# Nanobody substitutions against an Emiliania huxleyi lipocalin-domain protein

The target was a lipocalin/cytosolic fatty-acid binding domain-containing protein from Emiliania huxleyi.

Target sequence, possibly a single domain: MPSAVKDVEIAEGVVTHTYTLLKMIKVKQTLDPAATEPVEGSENGDRVLLLARWDADTCSLVFHKTFPDRQLVETMTNAVSEDGATMTVTLTTTSKGGQSVTTVDTFSRARDSKRWSSG

Starting nanobody, numbered sequentially like the target: QVQLQESGGGLVQPGGSLRLSCAASGSISDRDIVGWYRQAPGKQREPVAISKFVDSALYAEPVKGRFTISRDNAQNKVYLQMNSLKPEDTAVYYCWLYRYSDKDESWGQGTQVTVSS

The two are predicted to dock like this:
């Protein structure tokens, strides 16, 4: 993953996720992992439908994004290591034709920081 | 190491258009990220546009709606269409590639774009 930063804050069952890529794109989302209906938002000018869930079996926060105007679907799985120092991010993007691309990237943080940095 | 070579820069009047091209010496994969940076005199190099996948592009705010990045992985080419050019777009433009497989980046040598009357 090129230069990327994730700020993740979980308070009272709600996740606030801020993602910055290459100091160029900044996305801030406040999502309820218990919600069953997607929330409409915008990402870099594109309409996006967002759903978050917690997967207890894998200790992972999963974001499901649908970009209806581009016919793209993204699933991002964010798994934090037992020591809390490493986050493994698995991103699967599925295009209109059904082709999928999966990447796996590692983020790290200083102790107790809400800020995760790529690499 | 992939080598990148830009072309298509030059002098253009405000409101004009240019199309930059970048040729890569090796294959560009769907997992690779490609993009364009620019550096104006006395300023830091800044990102302009990136393409994460064939159908995914992200733009810096000053160029949204005016610039369009595209990529042709089959021909190992990356493009930047620049419309409605302004004097503040004057800079050296650099092609950039992030290769996912080895987590390494490559830069072109740059091509000058000058927007002036």

All structures and judgments about binding here came from computation, not experiment.

## First contacts across the three loops

The first design changed the nanobody's arginine 31 to proline and tyrosine 98 to valine. Arg31 had rested on target Val101 and Thr103, while Tyr98 covered target Met1 and Pro2 and hydrogen-bonded to the Met1 backbone. It came out far behind the start in the prediction, with no reliable binding mode. Either a distorted CDR1 or the lost ring could have been responsible.

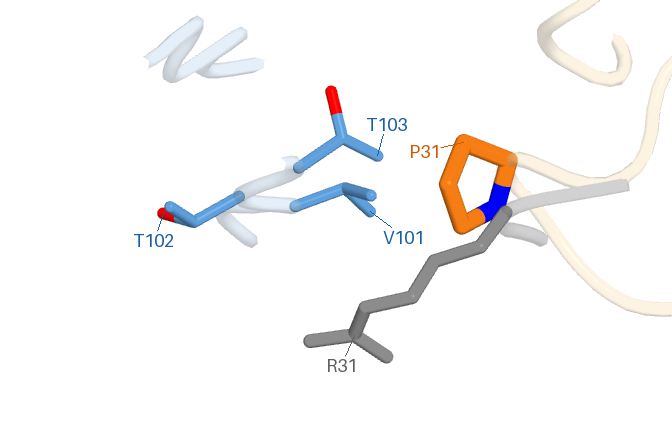
Arginine 31 to proline, overlaid on the earlier pose by target Val101, Thr102 and Thr103, with the old side chain gray, the new orange and the target blue. Only one of the repeated predictions is pictured each time, with dashes for its possible hydrogen bonds; the discussion ignores those that don't recur across predictions.

Next came aspartate 55 to glutamate and leucine 58 to glutamate in CDR2. Asp55 had a backbone hydrogen bond to target Arg70, and Leu58 lay against target Ile25. The pair came out behind in the prediction, and its placement was uncertain. Glu58 may have been repelled by the target's nearby Glu43.

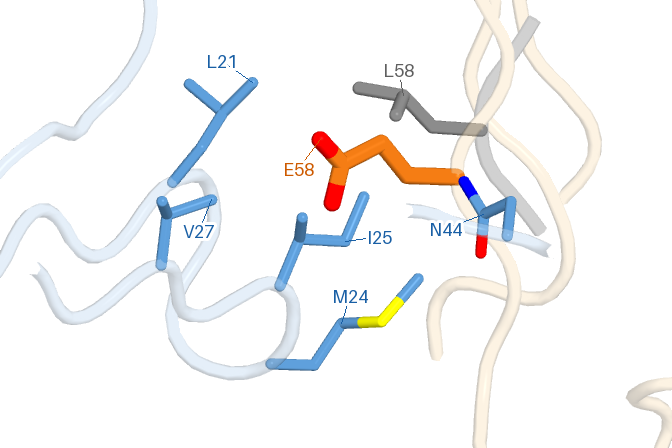
Leucine 58 to glutamate near target Met24, Ile25 and Asn44.

Isoleucine 50 to tryptophan and phenylalanine 53 to threonine altered two hydrophobic contacts, Ile50 with target Leu21, Leu22 and Met24, and Phe53 with target Thr93 and Val101. The prediction was level with the start. Trp50 lost Leu21 and Thr53 lost Thr93, perhaps offset by new nanobody bonds from Lys52 to target Glu74 and Lys64 to target Asn44.

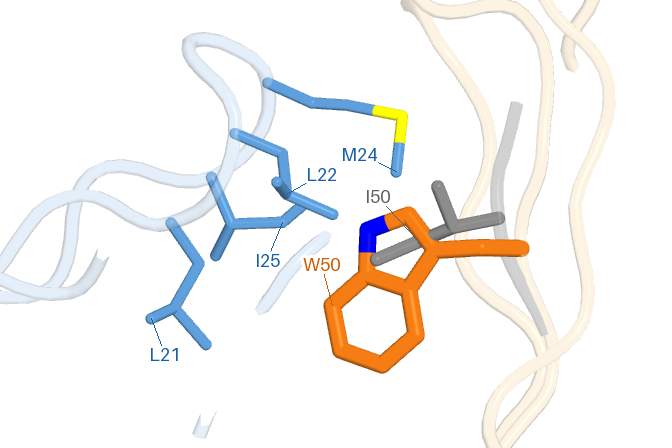
Isoleucine 50 to tryptophan beside target Leu21, Leu22 and Met24.

Another design combined aspartate 30 to leucine with phenylalanine 53 to proline, both at residues touching target Val101. This too came out even. Leu30 met target Gln99 and Pro53 only grazed Val101, but the nanobody's Val54 settled onto target Leu72 and Thr93, possibly compensating.

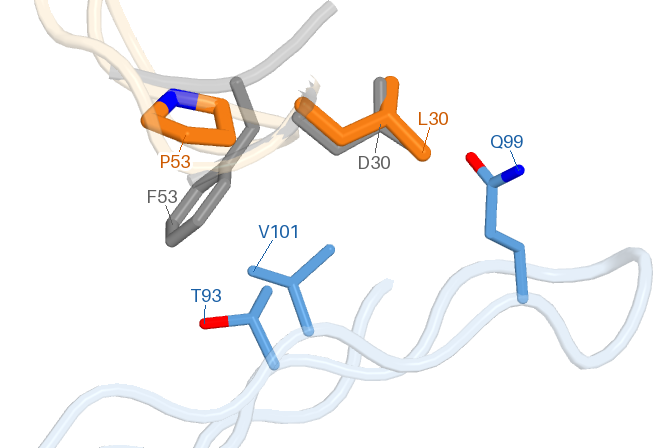
Phenylalanine 53 to proline and aspartate 30 to leucine by target Thr93, Gln99 and Val101.

Arginine 31 to leucine was paired with tyrosine 100 to histidine. Both old residues had touched target Thr103, and Tyr100 also hydrogen-bonded to the backbone of target Val104. The design came out far behind in the prediction, without a dependable pose. Histidine's shorter reach may have cost that bond.

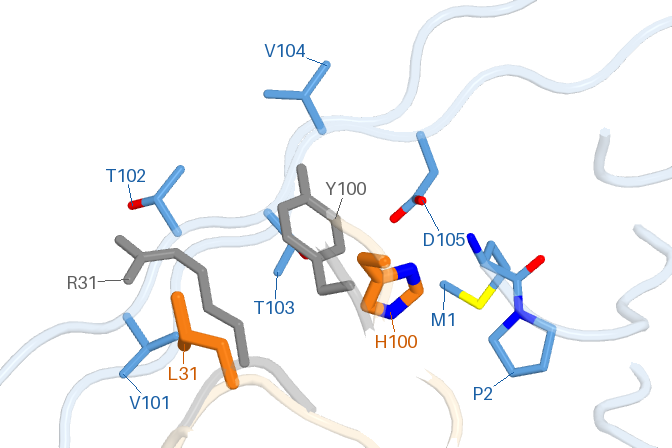
Arginine 31 to leucine and tyrosine 100 to histidine, overlaid on the earlier pose near target Val101, Thr103 and Val104.

Aspartate 55 to proline and tyrosine 100 to phenylalanine involved the residues bonded to target Arg70 and Val104. The prediction put this design far behind, with no convincing complex. Phenylalanine lacks the hydrogen-bonding hydroxyl and proline restricts the backbone, so either could have hurt.

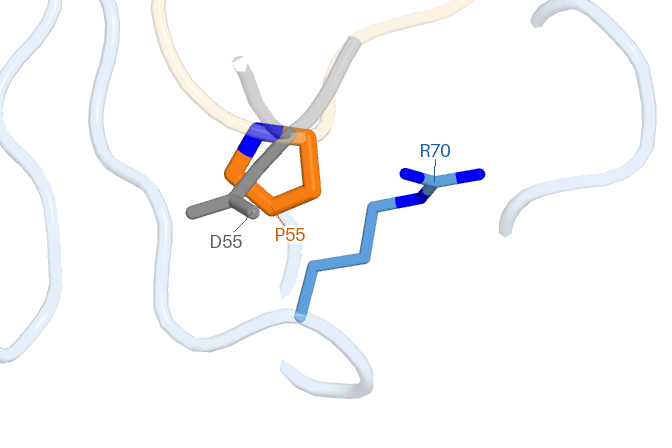
Aspartate 55 to proline beside target Arg70.

Leucine 58 to tyrosine, alone, replaced the side chain on target Ile25. It came out level. Tyr58 kept Ile25, reached target Asn44 and hydrogen-bonded to target Glu43, but the nanobody's Trp96 lost target Pro2, which may have cancelled the gain.

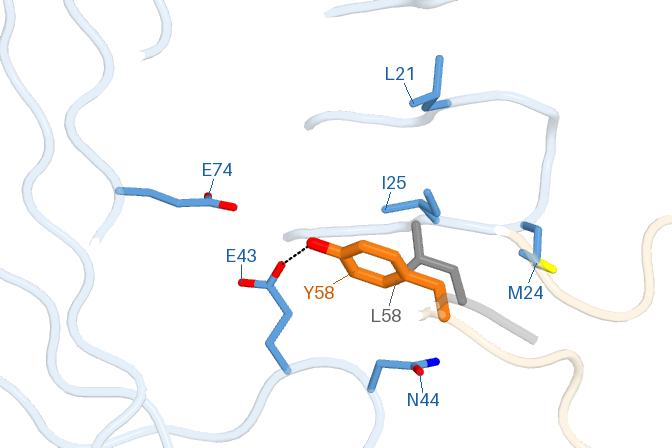
Leucine 58 to tyrosine among target Ile25, Glu43 and Asn44.

## The target's N-terminus and neighboring strand

Tyrosine 98 to leucine changed only the residue over target Met1 and Pro2. It came out far behind in the prediction, and the nanobody could not be placed reliably. Hydrophobicity alone seemed insufficient, perhaps because a flat aromatic face suits proline and methionine better.

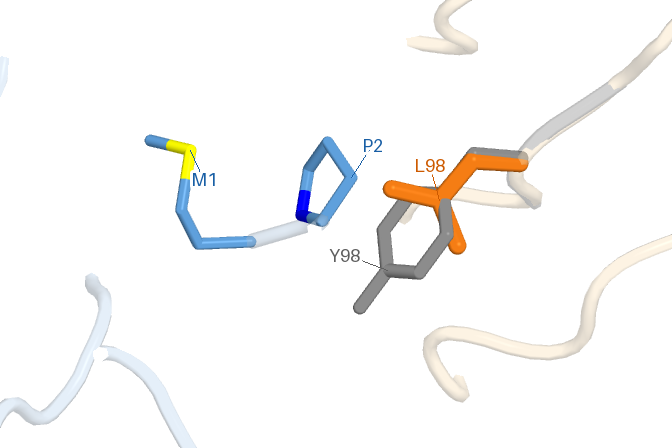
Tyrosine 98 to leucine, overlaid on the earlier pose at target Met1 and Pro2.

Tyrosine 98 to tryptophan came with lysine 103 to arginine, where the nanobody's lysine had only brushed target Met1, Val104 and Asp105. This design came out ahead in the prediction and became the best design so far, the base for further substitutions. Trp98 covered Met1 and Pro2 without tyrosine's hydrogen bond, suggesting that the ring mattered more. Arg103 bonded to the Val104 backbone and formed a salt bridge with Asp105, a natural double role for a guanidinium group. The nanobody's Lys64 also hydrogen-bonded to target Asn44. Neither substitution could claim the gain alone.

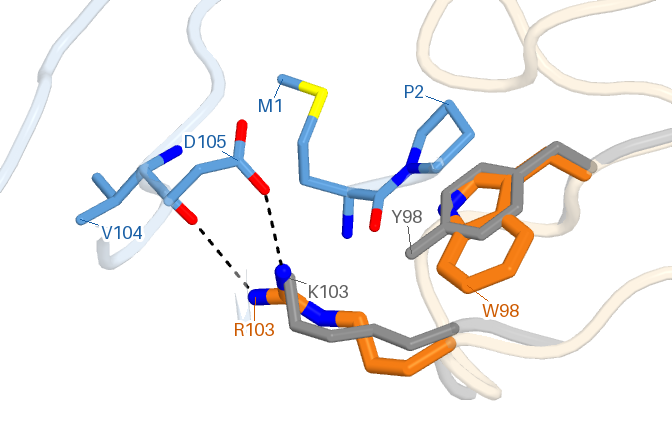
Tyrosine 98 to tryptophan and lysine 103 to arginine by target Met1, Pro2, Val104 and Asp105.

Isoleucine 33 to methionine lengthened a CDR1 side chain on target Pro2. The prediction showed a tie, so isoleucine stayed. Met33 added target Leu21, but the nanobody's Phe53 traded target Leu72 and Ser95 for Leu91, and the Lys64 bond vanished, apparently evening things out.

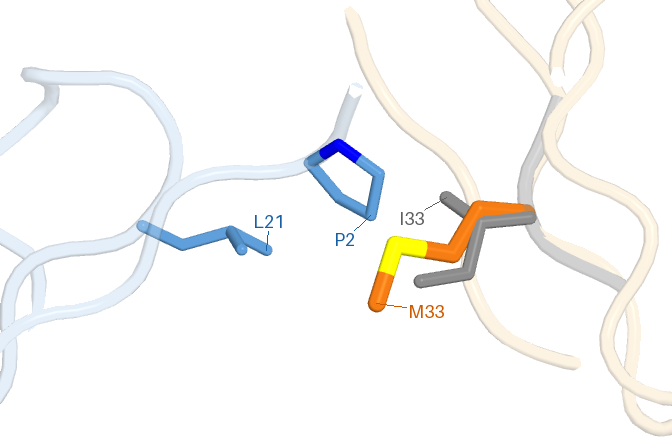
Isoleucine 33 to methionine beside target Pro2 and Leu21.

## The surfaces under CDR1, CDR2 and CDR3

Arginine 31 to tyrosine, over target Val101 and Thr103, accompanied alanine 57 to glutamate, at a residue with a backbone hydrogen bond to target Asn44. The design came out far behind the best design so far, with no trustworthy predicted pose. Crowding at either site, or added acid near target Glu43 and Asp46, might explain it.

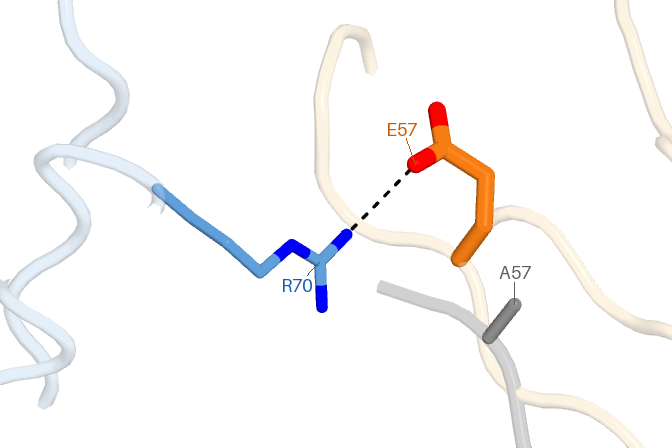
Alanine 57 to glutamate near target Arg70.

Aspartate 30 to asparagine removed a charge beside target Val101. It came out even in the prediction. Asn30 kept the same contact, so the charge seemed unimportant.

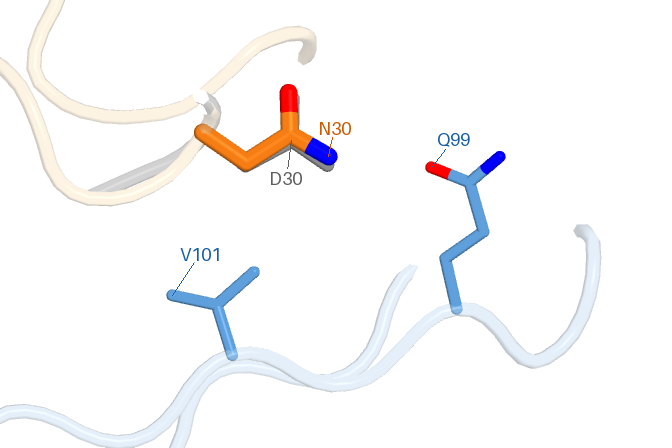
Aspartate 30 to asparagine by target Gln99 and Val101.

The next design had phenylalanine 53 to valine and tyrosine 100 to isoleucine. Phe53 now spanned target Leu72, Thr93, Ser95 and Val101, while Tyr100 still held target Thr103 and Val104. It came out far behind in the prediction, its binding mode unresolved. Since smaller residues at 53 had been tolerated earlier, losing Tyr100 was the likelier cause.

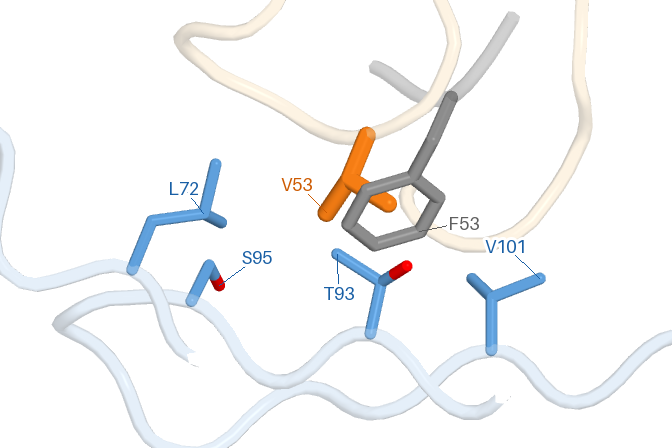
Phenylalanine 53 to valine among target Leu72, Thr93, Ser95 and Val101.

Aspartate 30 to serine and tryptophan 98 to asparagine shrank the residues on target Val101 and on target Met1 and Pro2, respectively. The prediction left this pair far behind, with no credible docking. Position 30 had been forgiving, which pointed to the missing ring at 98.

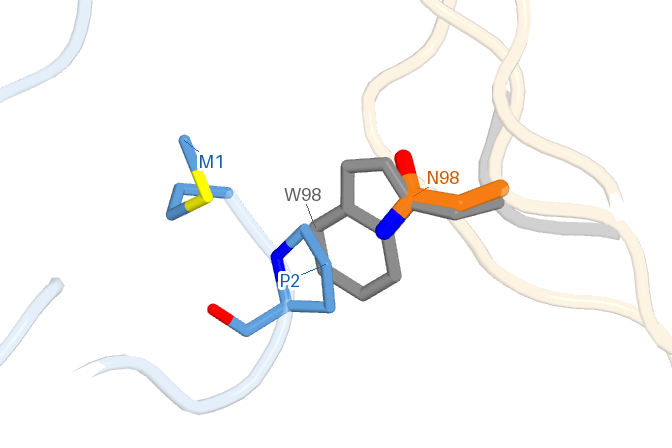
Tryptophan 98 to asparagine, overlaid on the earlier pose at target Met1 and Pro2.

Isoleucine 50 to glycine removed the side chain on target Leu22 and Met24, while tyrosine 100 to tryptophan enlarged the one at target Thr103 and Val104. The design came out far behind and lacked a reliable predicted pose. Glycine probably left a gap, and tryptophan may not have reproduced tyrosine's hydrogen bond.

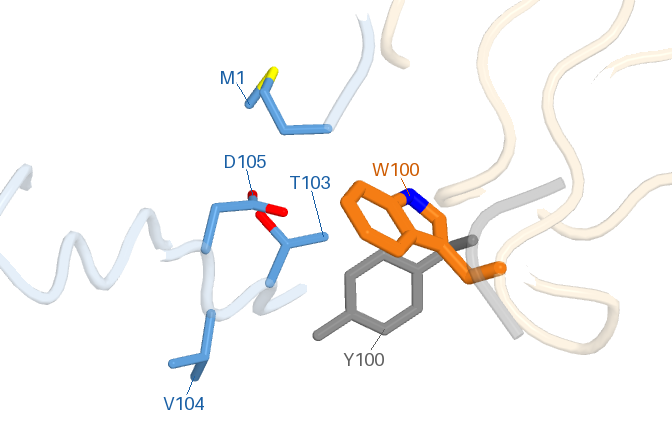
Tyrosine 100 to tryptophan, overlaid on the earlier pose by target Thr103, Val104 and Asp105.

Lysine 52 to asparagine and tyrosine 59 to phenylalanine changed residues that only skimmed the target, Lys52 at Leu21 and Leu91, and Tyr59 at Met24 and Asn44. The pair came out far behind in the prediction, with no well-defined complex. Such light contacts did not explain it, although losing a positive charge near target Glu74 may have contributed.

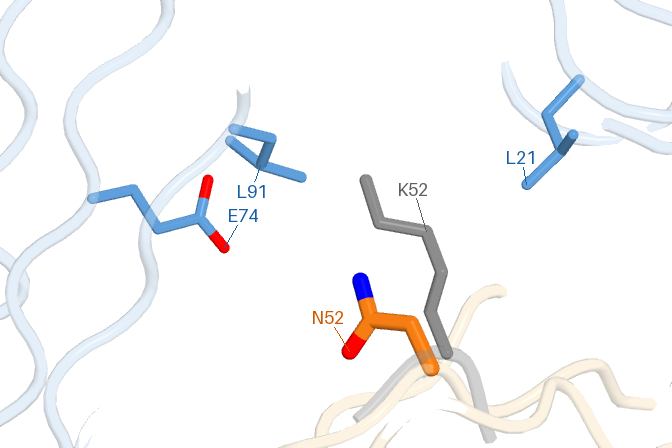
Lysine 52 to asparagine, overlaid on the earlier pose near target Leu21, Glu74 and Leu91.

Arginine 31 to alanine, alone, trimmed the side chain lying on target Val101 and Thr103. The prediction was level, and arginine stayed. Ala31 hardly reached either residue, and the nanobody's Phe53 lost target Leu72 and Ser95. Arginine thus looked dispensable, so the earlier setbacks involving position 31 probably reflected partner substitutions or poorly fitting replacements.

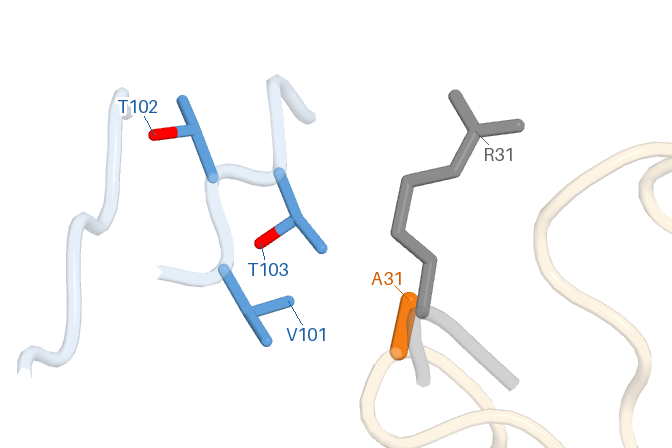
Arginine 31 to alanine beside target Val101, Thr102 and Thr103.

## The target face opposite CDR2

Serine 56 to leucine and leucine 58 to arginine came together. Ser56 had just grazed target Arg70, and Leu58 lay on target Ile25 and Asn44. The design came out ahead in the prediction and became the best design so far. Leu56 packed against target Phe67 and Arg70. Arg58 kept the old contacts and formed salt bridges with target Glu43 and Asp46, which plausibly outweighed its closeness to the positive Arg70. The nanobody's Phe53 shifted toward target Leu91 and Thr103, and its Val54 took over target Val101. The two substitutions' shares could not be separated.

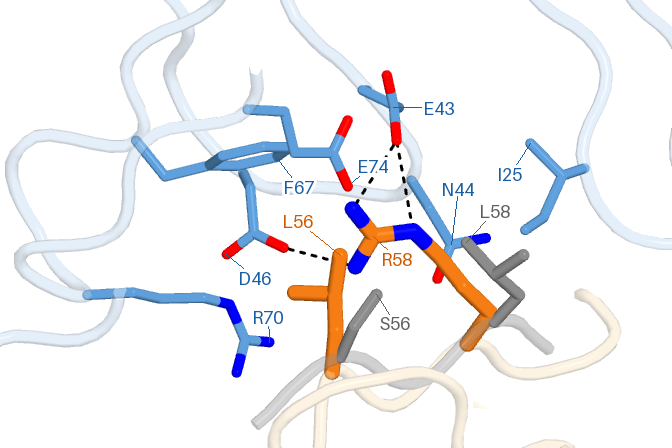
Leucine 58 to arginine and serine 56 to leucine among target Glu43, Asp46, Phe67 and Arg70.

Valine 54 to leucine extended a side chain resting on target Thr93, Ser95 and Val101. It came out ahead in the prediction and was kept. Leu54 held those contacts and added target Leu72, Thr94 and Gln99, while the nanobody's Phe53 regained Val101. The extra carbon probably filled this patch more completely.

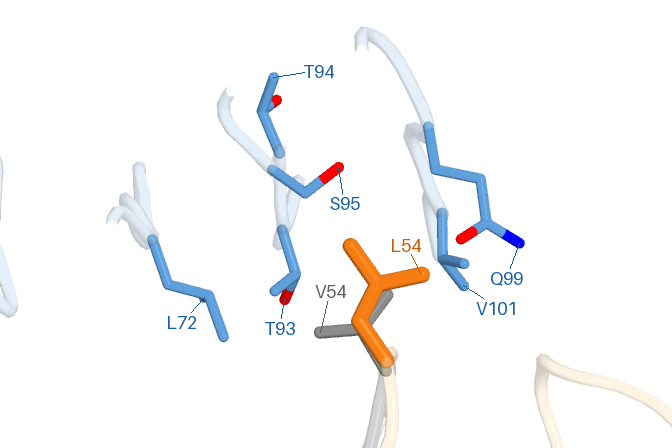
Valine 54 to leucine against target Leu72, Thr93, Thr94, Ser95, Gln99 and Val101.

## The whole interface

That design was the best overall, far ahead of the start in the prediction and with a confidently modelled interface. It carried Leu54, Leu56, Arg58, Trp98 and Arg103.

Final nanobody: QVQLQESGGGLVQPGGSLRLSCAASGSISDRDIVGWYRQAPGKQREPVAISKFLDLARYAEPVKGRFTISRDNAQNKVYLQMNSLKPEDTAVYYCWLWRYSDRDESWGQGTQVTVSS

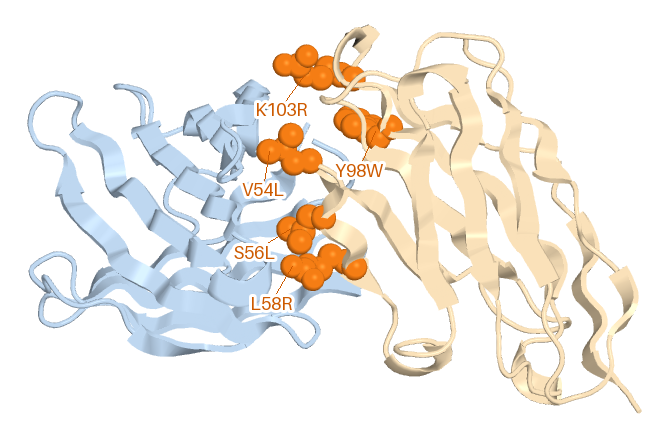
The final complex, with the target pale blue, the nanobody pale orange and the substituted side chains as orange spheres.

In CDR3, the predictions favored an aromatic residue at 98 over target Met1 and Pro2, tyrosine at 100 against target Thr103 and Val104, and, alongside Trp98, arginine at 103 facing target Asp105. In CDR2, they favored leucine at 54 on the target's Leu72, Thr93 and Val101 patch, and leucine at 56 on target Phe67 paired with arginine at 58 facing target Glu43 and Asp46. The final model also kept Ile50 on target Leu22 and Met24, and Lys52 bridged to target Glu74. Nanobody positions 30, 33 and 53 allowed some variation.

The clearest thing to avoid was a non-aromatic residue at 98. Replacing Tyr100 or Asp55, putting acids at 57 or 58, stripping position 50 to glycine, and changing Lys52 with Tyr59 were also disfavored in the predictions, though each substitution was seen only alongside another.